Mutating an antibody Fv against a Ner DNA-binding protein

The target is a Ner winged helix-turn-helix DNA-binding domain-containing protein from Gammaproteobacteria.

Target sequence: MKSDWHPADIVAAVRKTGISLSELSRRSGLSSATLQNAIHRRYPKGQRLIAEHIGVHPSEIWPSRYEGKIQK

Starting Fv, with heavy chain (HC) and light chain (LC) each numbered sequentially: VH: QVQLVQSGAEVKKPGASVKVSCKASGYTDDIYKIHWVRQAPGQGLEWMGYIFGAVDFIKYHQNFKDRVTMTRDTSISTAYMELSRLRSDDTAVYYCARPNMDTPDYSALHYWGQGTTVTVSS VL: DIVMSQSPSSLSASVGDRVTITCKSSQSLYHSKTGKNRLAWYQQKPGKSPKLLIYWASNLESGVPDRFSGSGSGTDFTLTISSLQPEDFATYYCQQSLDLLTFGQGTKLEIK

Modelled complex:
């Protein structure tokens, strides 16, 4: 089925908006490393922050984390 | 239900500034972009930029970047758009808009404010 | 900017007619990572805010009548109203969201 985006693709998508994932993390009031947790493990708020910044629903980036039901 | 309520109509002279507010009500958080779109009389829609308040990230359309400032006050769920050095061709209705988080395209603007008419005349 | 061109700029039609409005983009709107064309359609009635009709070129927004449909991919897109109703007179806009946002210039639909 549809698989999660590769971590490198997620990082690149954020970079194409003009800022790094670390900078996005700091701007959301988090430490510079905190949003990287969304890449490696379930972190719903971090997933929503990254996804909205990129402009897609989180289930498009991480289908495996939303199997069986849609969560926000 | 989400509603976007904008500040009232403004009449300004050339060279002045205008600051339009957009207050969100209903079940909302701050993890969404607020877009600003204007429409001159008899003309089409012109995108001005957005503010993503949760991360304080802003994009301006190139045509406005030297004159527009987008800000927000999360404590009252309000976004602001300020346009400076007004000229007569800035006469328009100014809208705020945002996506519906239940729609998977977060760049499709489901909720729109009622619009704020700004008239610039001498 | 990605330029969005609509045609026709205006048209008149009767209740019950099938109406087709086209939108062309200066670049493909296909987003390879999501597999979606980043194109939306809006309706705007005089004195009112725009109303979202269609997202991702062909997906009907909740609450929009099914006489509205969208089709196309890449650079060529179409909005169709299968049986025109009196409440459908309005101006219609396409919007790309692949690179920032750009609206088409609008198509004014008048009911005879």
């Amino acid at each position: 089925m549809k698989s999660d985006w590769h971590p490198a693709d997620i990082v690149a998508a954020v970079r194409k908006t003009g800022i790094s994932l670390s900078e996005l993390s700091r701007r959301s009031g988090l430490s510079s490393a905190t949003l990287q947790n969304a890449i490696h493990r379930r972190y719903p708020k971090g997933q929503r922050l990254i996804a909205e910044h990129i402009g897609v629903h989180p289930s498009e980036i991480w289908p495996s984390r939303y199997e069986g039901k849609i969560q926000k | 239900q989400v509603q976007l309520v904008q500040s009232g109509a403004e009449v300004k002279k050339p060279g002045a500034s205008v600051k339009v507010s957009c207050k969100a009500s209903g079940y909302t958080d701050d993890i969404y972009k607020i877009h600003w779109v204007r429409q001159a009389p008899g003309q089409g829609l012109e995108w001005m930029g957005y503010i993503f308040g949760a991360v304080d990230f802003i994009k301006y359309h190139q045509n406005f970047k030297d004159r527009v400032t987008m800000t927000r006050d999360t404590s009252i769920s309000t976004a602001y758009m300020e346009l400076s050095r007004l000229r007569s061709d800035d006469t328009a209705v100014y809208y705020c808009a945002r996506p519906n988080m239940d729609t998977p395209d977060y760049s499709a603007l489901h909720y729109w404010g009622q619009g704020t008419t700004v008239t610039v005349s001498s | 900017d990605i330029v969005m061109s609509q045609s026709p700029s205006s048209l008149s039609a009767s209740v019950g007619d099938r109406v087709t409005i086209t939108c062309k983009s200066s670049q493909s709107l296909y987003h390879s990572k999501t597999g979606k064309n980043r194109l939306a359609w809006y309706q705007q009635k005089p004195g009112k805010s725009p109303k979202l009709l269609i997202y991702w070129a062909s997906n009907l927004e909740s609450g929009v009548p099914d006489r509205f449909s969208g089709s196309g991919s890449g650079t060529d897109f179409t909005l169709t109203i299968s049986s025109l109703q009196p409440e459908d007179f309005a101006t219609y806009y396409c919007q790309q969201s692949l690179d920032l946002l750009t609206f088409g210039q609008g198509t004014k639909l008048e009911i005879k």

Every structure and every change in binding described here is a prediction, not a measurement.

Mutant 1. We begin with LC K36R, in CDR-L1, which is expected to enhance affinity greatly. The lysine has no stable partner, whereas the arginine forms a salt bridge with target E60, probably helped by its longer reach and broad charged tip. HC P104 also settles against target H57. This mutant becomes the current lead.

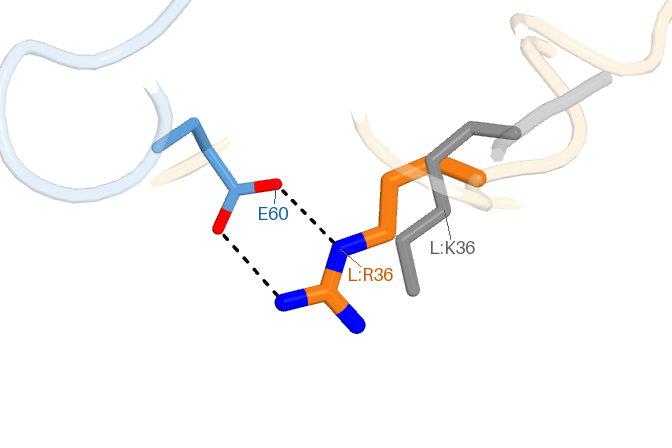
LC K36R beside target E60, with the old side chain gray, the new one orange and target residues blue. These views use one predicted model apiece and draw its polar contacts as dashes; the text goes by what most predictions agree on, which may be fewer bonds.

Mutant 2. With HC F52P and HC D56S, both in CDR-H2, the modelled interface deteriorates sharply. In the current lead, HC F52 rests on target E52 and H53, and HC D56 has a backbone hydrogen bond with target R27. The mutant cannot be placed reliably; proline may distort the loop, but the two effects are inseparable.

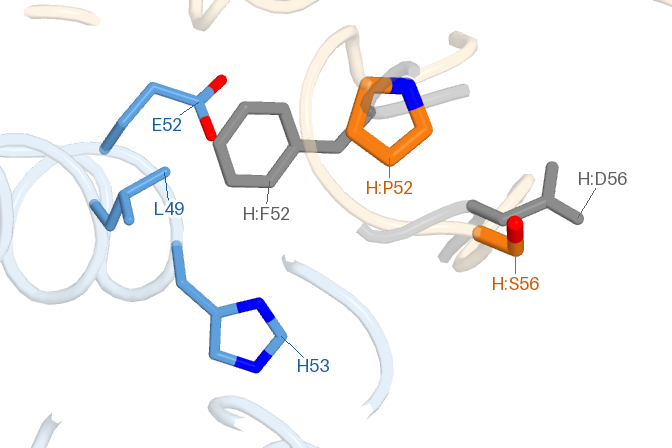
HC F52P and HC D56S with target L49, E52 and H53.

Mutant 3. HC F57Y, in CDR-H2, makes the modelled interaction much weaker. The phenylalanine lies against target T17, I19 and H53. Tyrosine adds only a hydroxyl, yet no dependable complex emerges, suggesting that this partly nonpolar patch poorly accommodates an extra polar group.

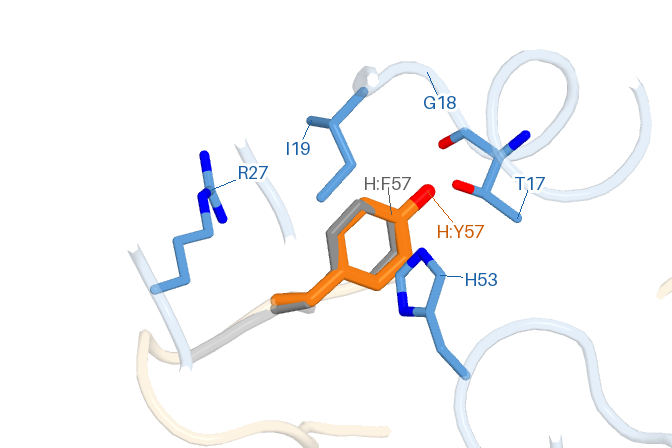
HC F57Y, overlaid on the earlier design's pose, with target T17, I19, R27 and H53.

Mutant 4. Combining HC F57Y, HC P104R and LC K33L is expected to reduce affinity greatly. Besides altering the same ring, this replaces the residues contacting target H57, W5 and D9, and the binding mode becomes uncertain. As we just saw, the tyrosine alone could account for that.

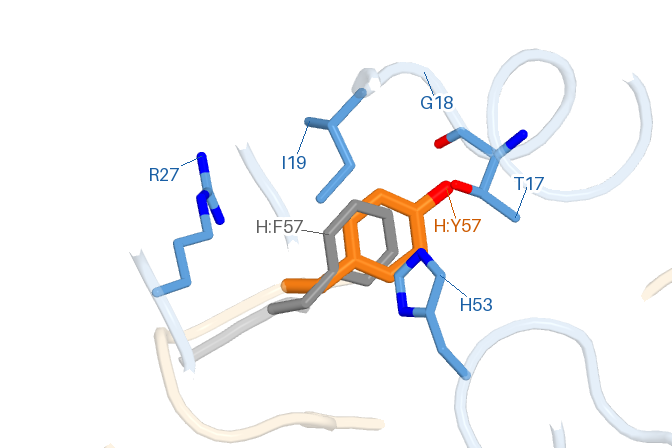
HC F57Y, superimposed on the earlier design's pose, near target T17, G18, I19 and H53.

Mutant 5. When HC I31L, in CDR-H1, accompanies LC R36H, the modelled interaction gets far weaker. Leucine keeps the contacts with target K45, R48 and L49, but the shorter, mostly neutral histidine loses the salt bridge to target E60. That loss is a plausible cause, although packing on target T17 and W5 also diminishes and neither mutation is isolated.

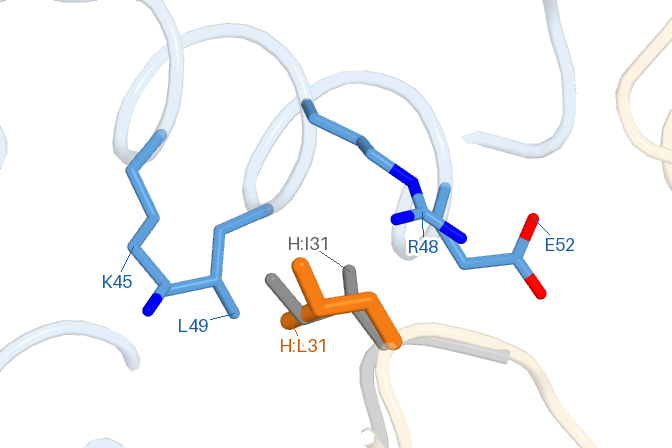
HC I31L among target K45, R48, L49 and E52.

Mutant 6. HC M101E, in CDR-H3, is expected to reduce affinity. Methionine only grazes target R48 and Q71, and glutamate only grazes target H57. Farther away, LC H31 loses its packing on target W5, as does LC T34 on target E60, so the cost may be indirect.

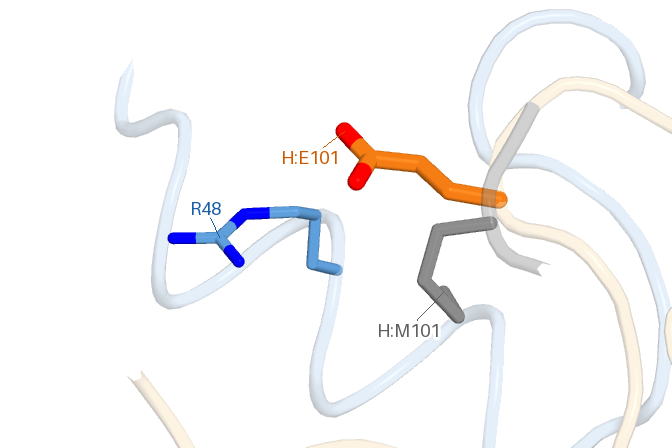
HC M101E with target R48.

Mutant 7. With LC K33L alone, in CDR-L1, the modelled interface deteriorates badly. Leucine still lies against target W5 and D9 and adds a backbone hydrogen bond with W5, but it cannot keep lysine's salt bridge to D9. LC T34 also loses packing on target V56 and E60. In this background, the losses apparently outweigh the gains.

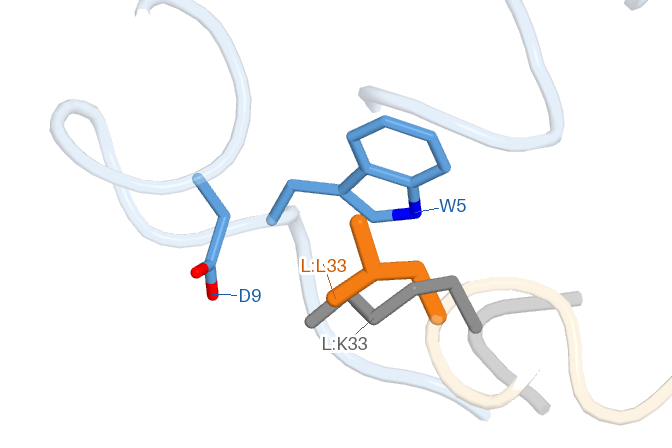
LC K33L beside target W5 and D9.

Mutant 8. Pairing HC F52L with LC G35K leaves the modelled interaction much weaker. One mutation removes the ring lying on target E52 and H53; the other puts a positive charge near target K2 in place of a flexible glycine. Either could hurt, and there is no trustworthy structure to consult.

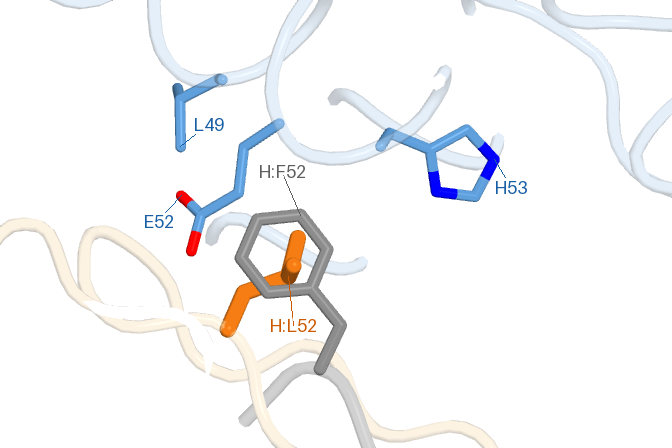
HC F52L with target L49, E52 and H53.

Mutant 9. HC Y32R, in CDR-H1, is expected to reduce affinity substantially. The tyrosine just brushes target E52, so arginine might seem a natural partner, yet no convincing complex forms. So slight a contact does not explain the loss; perhaps the ring supports its own loop.

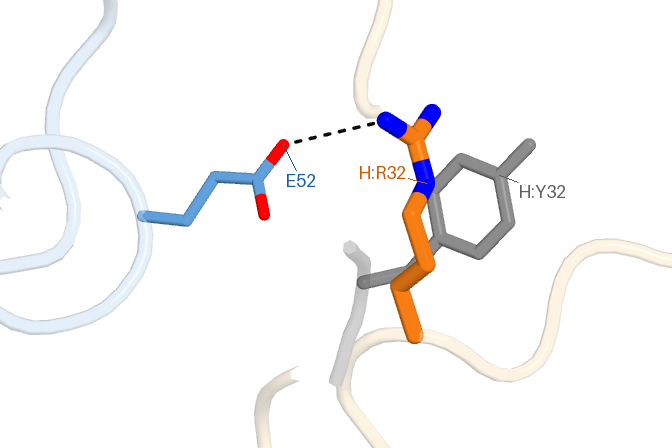
HC Y32R near target E52.

Mutant 10. Under HC D56E, HC M101P and HC T103D, the modelled interface deteriorates severely. In the current lead, the first position hydrogen-bonds to target R27, while the two CDR-H3 positions make only glancing contacts. The mutant's placement is uncertain, and we cannot tell altered loop shape from altered charge.

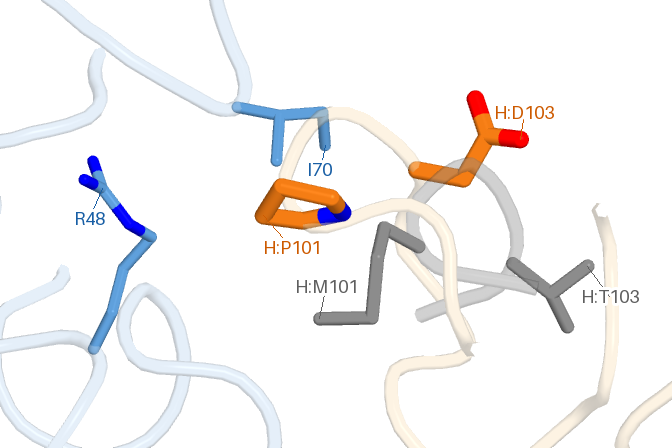
HC M101P and HC T103D with target R48 and I70.

Mutant 11. HC D56H, HC Y106F and LC T34S together make the modelled interaction far weaker. Histidine preserves the bond to target R27, and phenylalanine keeps the contacts with target E52, H57 and P58 while adding G55 and V56. Serine loses threonine's hydrogen bond to target K2 and its packing on V56 and E60, making it a suspect, though an unproven one.

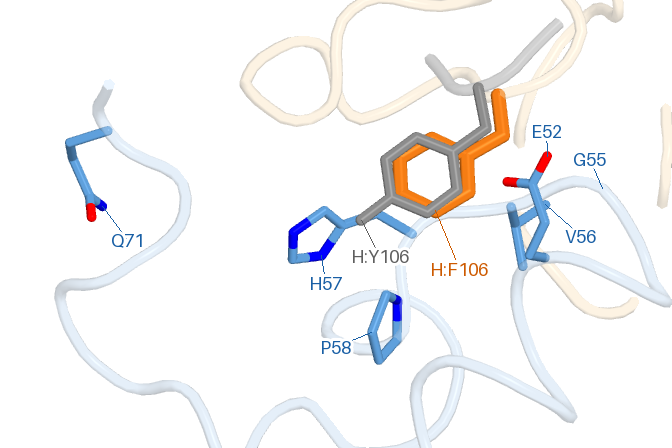
HC Y106F with target E52, G55, V56, H57 and P58.

Mutant 12. HC K59R with LC T34S is expected to reduce affinity markedly. The CDR-H2 arginine turns a faint contact with target T17 into packing and a hydrogen bond, but serine again loosens the hold on target K2, V56 and E60. The repetition suggests that threonine's methyl group matters here, although the serine is never tested alone.

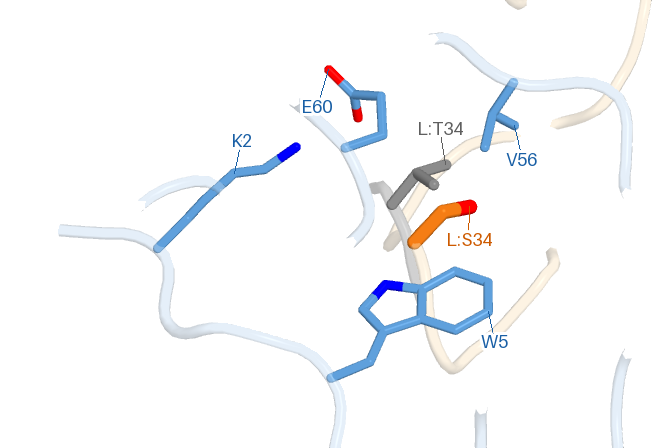
LC T34S with target K2, W5, V56 and E60.

Mutant 13. With HC F52S, HC Y106P and LC K33L, the modelled interface improves. Serine gives up the packing on target E52 and H53, proline contacts target G55 and V56 instead of E52, H57 and P58, and leucine again trades the target D9 salt bridge for a backbone bond with W5. Meanwhile, HC K33 gains a salt bridge to target E52, possibly because removing the HC F52 ring makes room, and HC D56 adds a bond between its backbone and that of target R27. We can credit only the combination, which becomes the current lead.

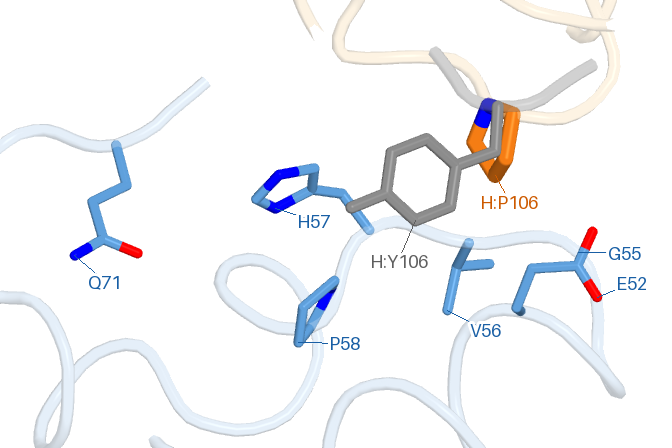
HC Y106P with target E52, G55, V56, H57 and P58.

Mutant 14. Adding HC D29S, HC F57D and LC R36V makes the modelled interaction much weaker. These remove the salt-bridge partners of target R48 and E60 and put a charge where a ring meets target T17, I19 and H53. No reliable complex results, and any of the three could be responsible.

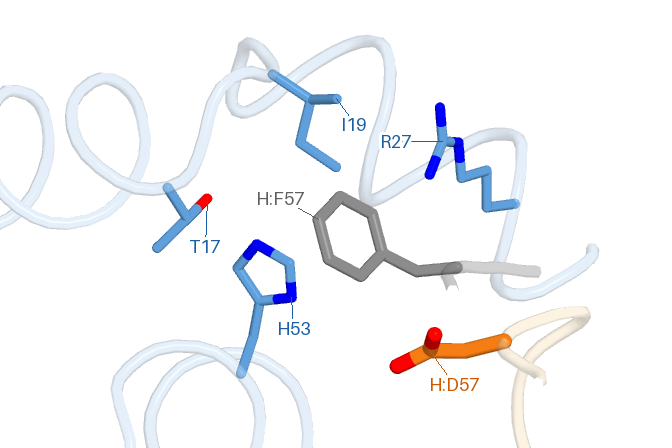
HC F57D with target T17, I19, R27 and H53.

Mutant 15. HC A54V plus HC D102R is expected to reduce affinity. Valine, like alanine, only skims target R27 and L49, and it loses a faint contact with S28. Arginine, like aspartate, hardly reaches target K72. These marginal contacts leave the decline unexplained.

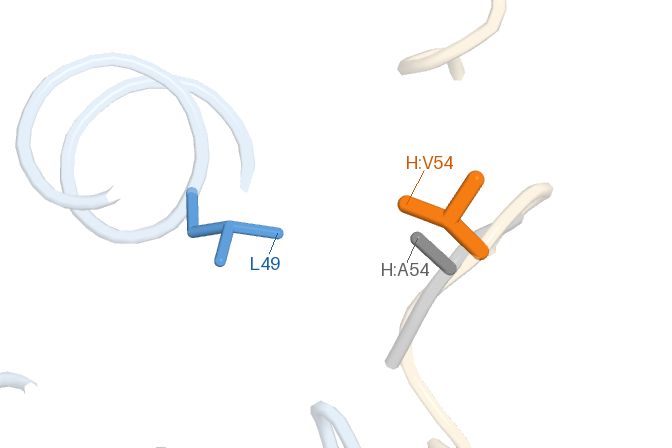
HC A54V near target L49.

Mutant 16. With HC V55D and LC T34R, the modelled interface deteriorates greatly. The valine sits against target L24 and R27, while the threonine engages target K2 and V56. Burying a charge beside leucine, or bringing arginine near lysine, could be costly, but the new arrangement is too uncertain to say.

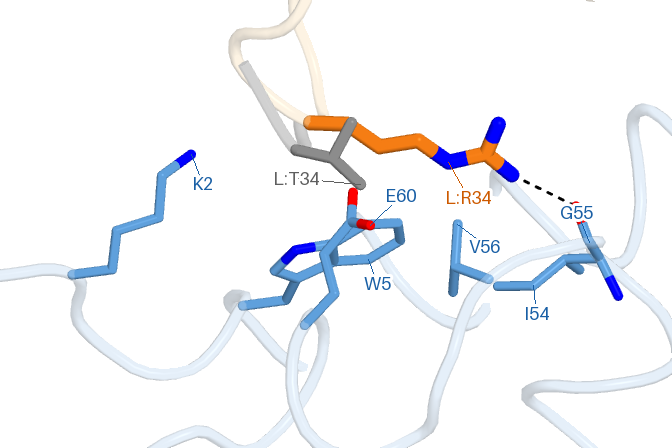
LC T34R with target K2, W5, V56 and E60.

Mutant 17. With HC M101E and the reversion HC P106Y, the modelled interaction gets stronger. Tyrosine keeps proline's contacts with target G55 and V56, adds E52 and H57, and bonds backbone to backbone with G55. HC P104 makes a similar bond with target H57, although LC R38 loses its bond to target G55. The glutamate contacts the target as little as the methionine does and is unfavorable alone in mutant 6, so tyrosine seems the likelier contributor, without being isolated. Both mutations enter the current lead.

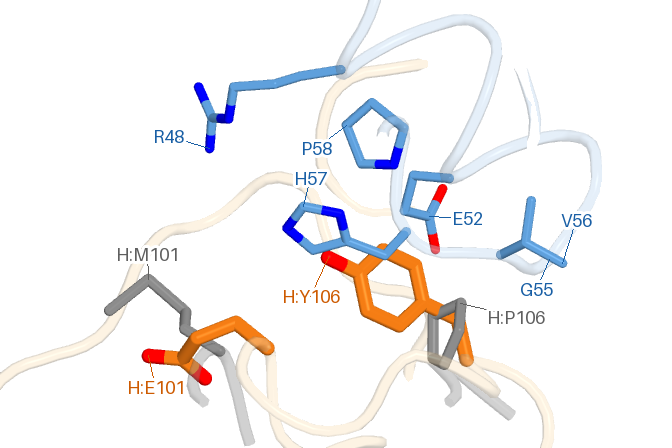
HC P106Y and HC M101E with target R48, E52, G55, V56 and H57.

Mutant 18. HC I31P with LC T34S leaves predicted affinity about unchanged. Proline gives up isoleucine's packing on target R48 and E52, and serine loses packing on target W5 but keeps the backbone bond to K2. That retained bond may distinguish this serine from those in mutants 11 and 12, though the contacts do not show why the lost packing costs so little. The current lead stays.

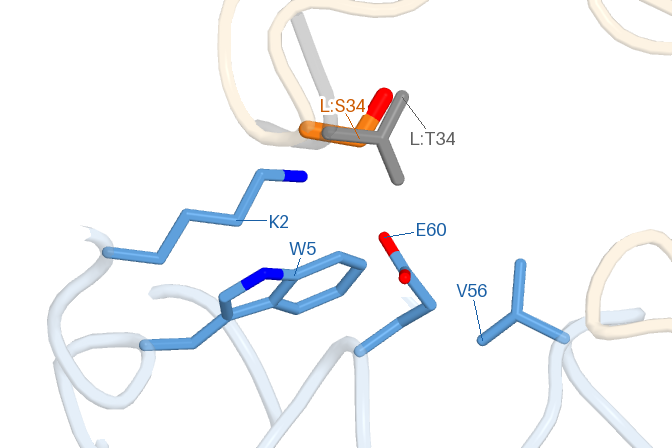
LC T34S near target K2, W5, V56 and E60.

The best design overall is mutant 17, which carries HC F52S, HC M101E, LC K33L and LC K36R and is expected to bind far more strongly than the starting Fv.

Final sequence: VH: QVQLVQSGAEVKKPGASVKVSCKASGYTDDIYKIHWVRQAPGQGLEWMGYISGAVDFIKYHQNFKDRVTMTRDTSISTAYMELSRLRSDDTAVYYCARPNEDTPDYSALHYWGQGTTVTVSS VL: DIVMSQSPSSLSASVGDRVTITCKSSQSLYHSLTGRNRLAWYQQKPGKSPKLLIYWASNLESGVPDRFSGSGSGTDFTLTISSLQPEDFATYYCQQSLDLLTFGQGTKLEIK

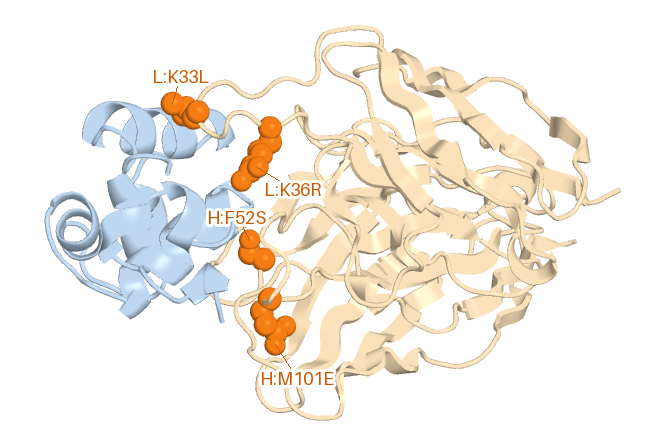
The whole final complex, with the target pale blue, the binder pale orange and side chains that differ from the start as orange spheres.

So what does this target want? Most clearly, the predictions favor arginine at LC 36 to pair with target E60, phenylalanine at HC 57 against target T17, I19 and H53, and tyrosine over arginine at HC 32. Single mutations support all three.

Less directly, they favor complementary charges, with HC D29 facing target R48 and HC K33 facing target E52, and a nonpolar HC V55 beside target L24. HC Y106 lays an aromatic ring along the target's G55 to H57 loop and, with HC P104, bonds to its backbone. Threonine is the safer choice at LC 34, near target K2 and W5.

The predictions discourage added polarity at HC 57, loss of the LC 36 arginine and, more tentatively, charge at HC 55. Serine at HC 52, leucine at LC 33 and glutamate at HC 101 are favored only in combination, and the latter two lower predicted affinity when introduced alone.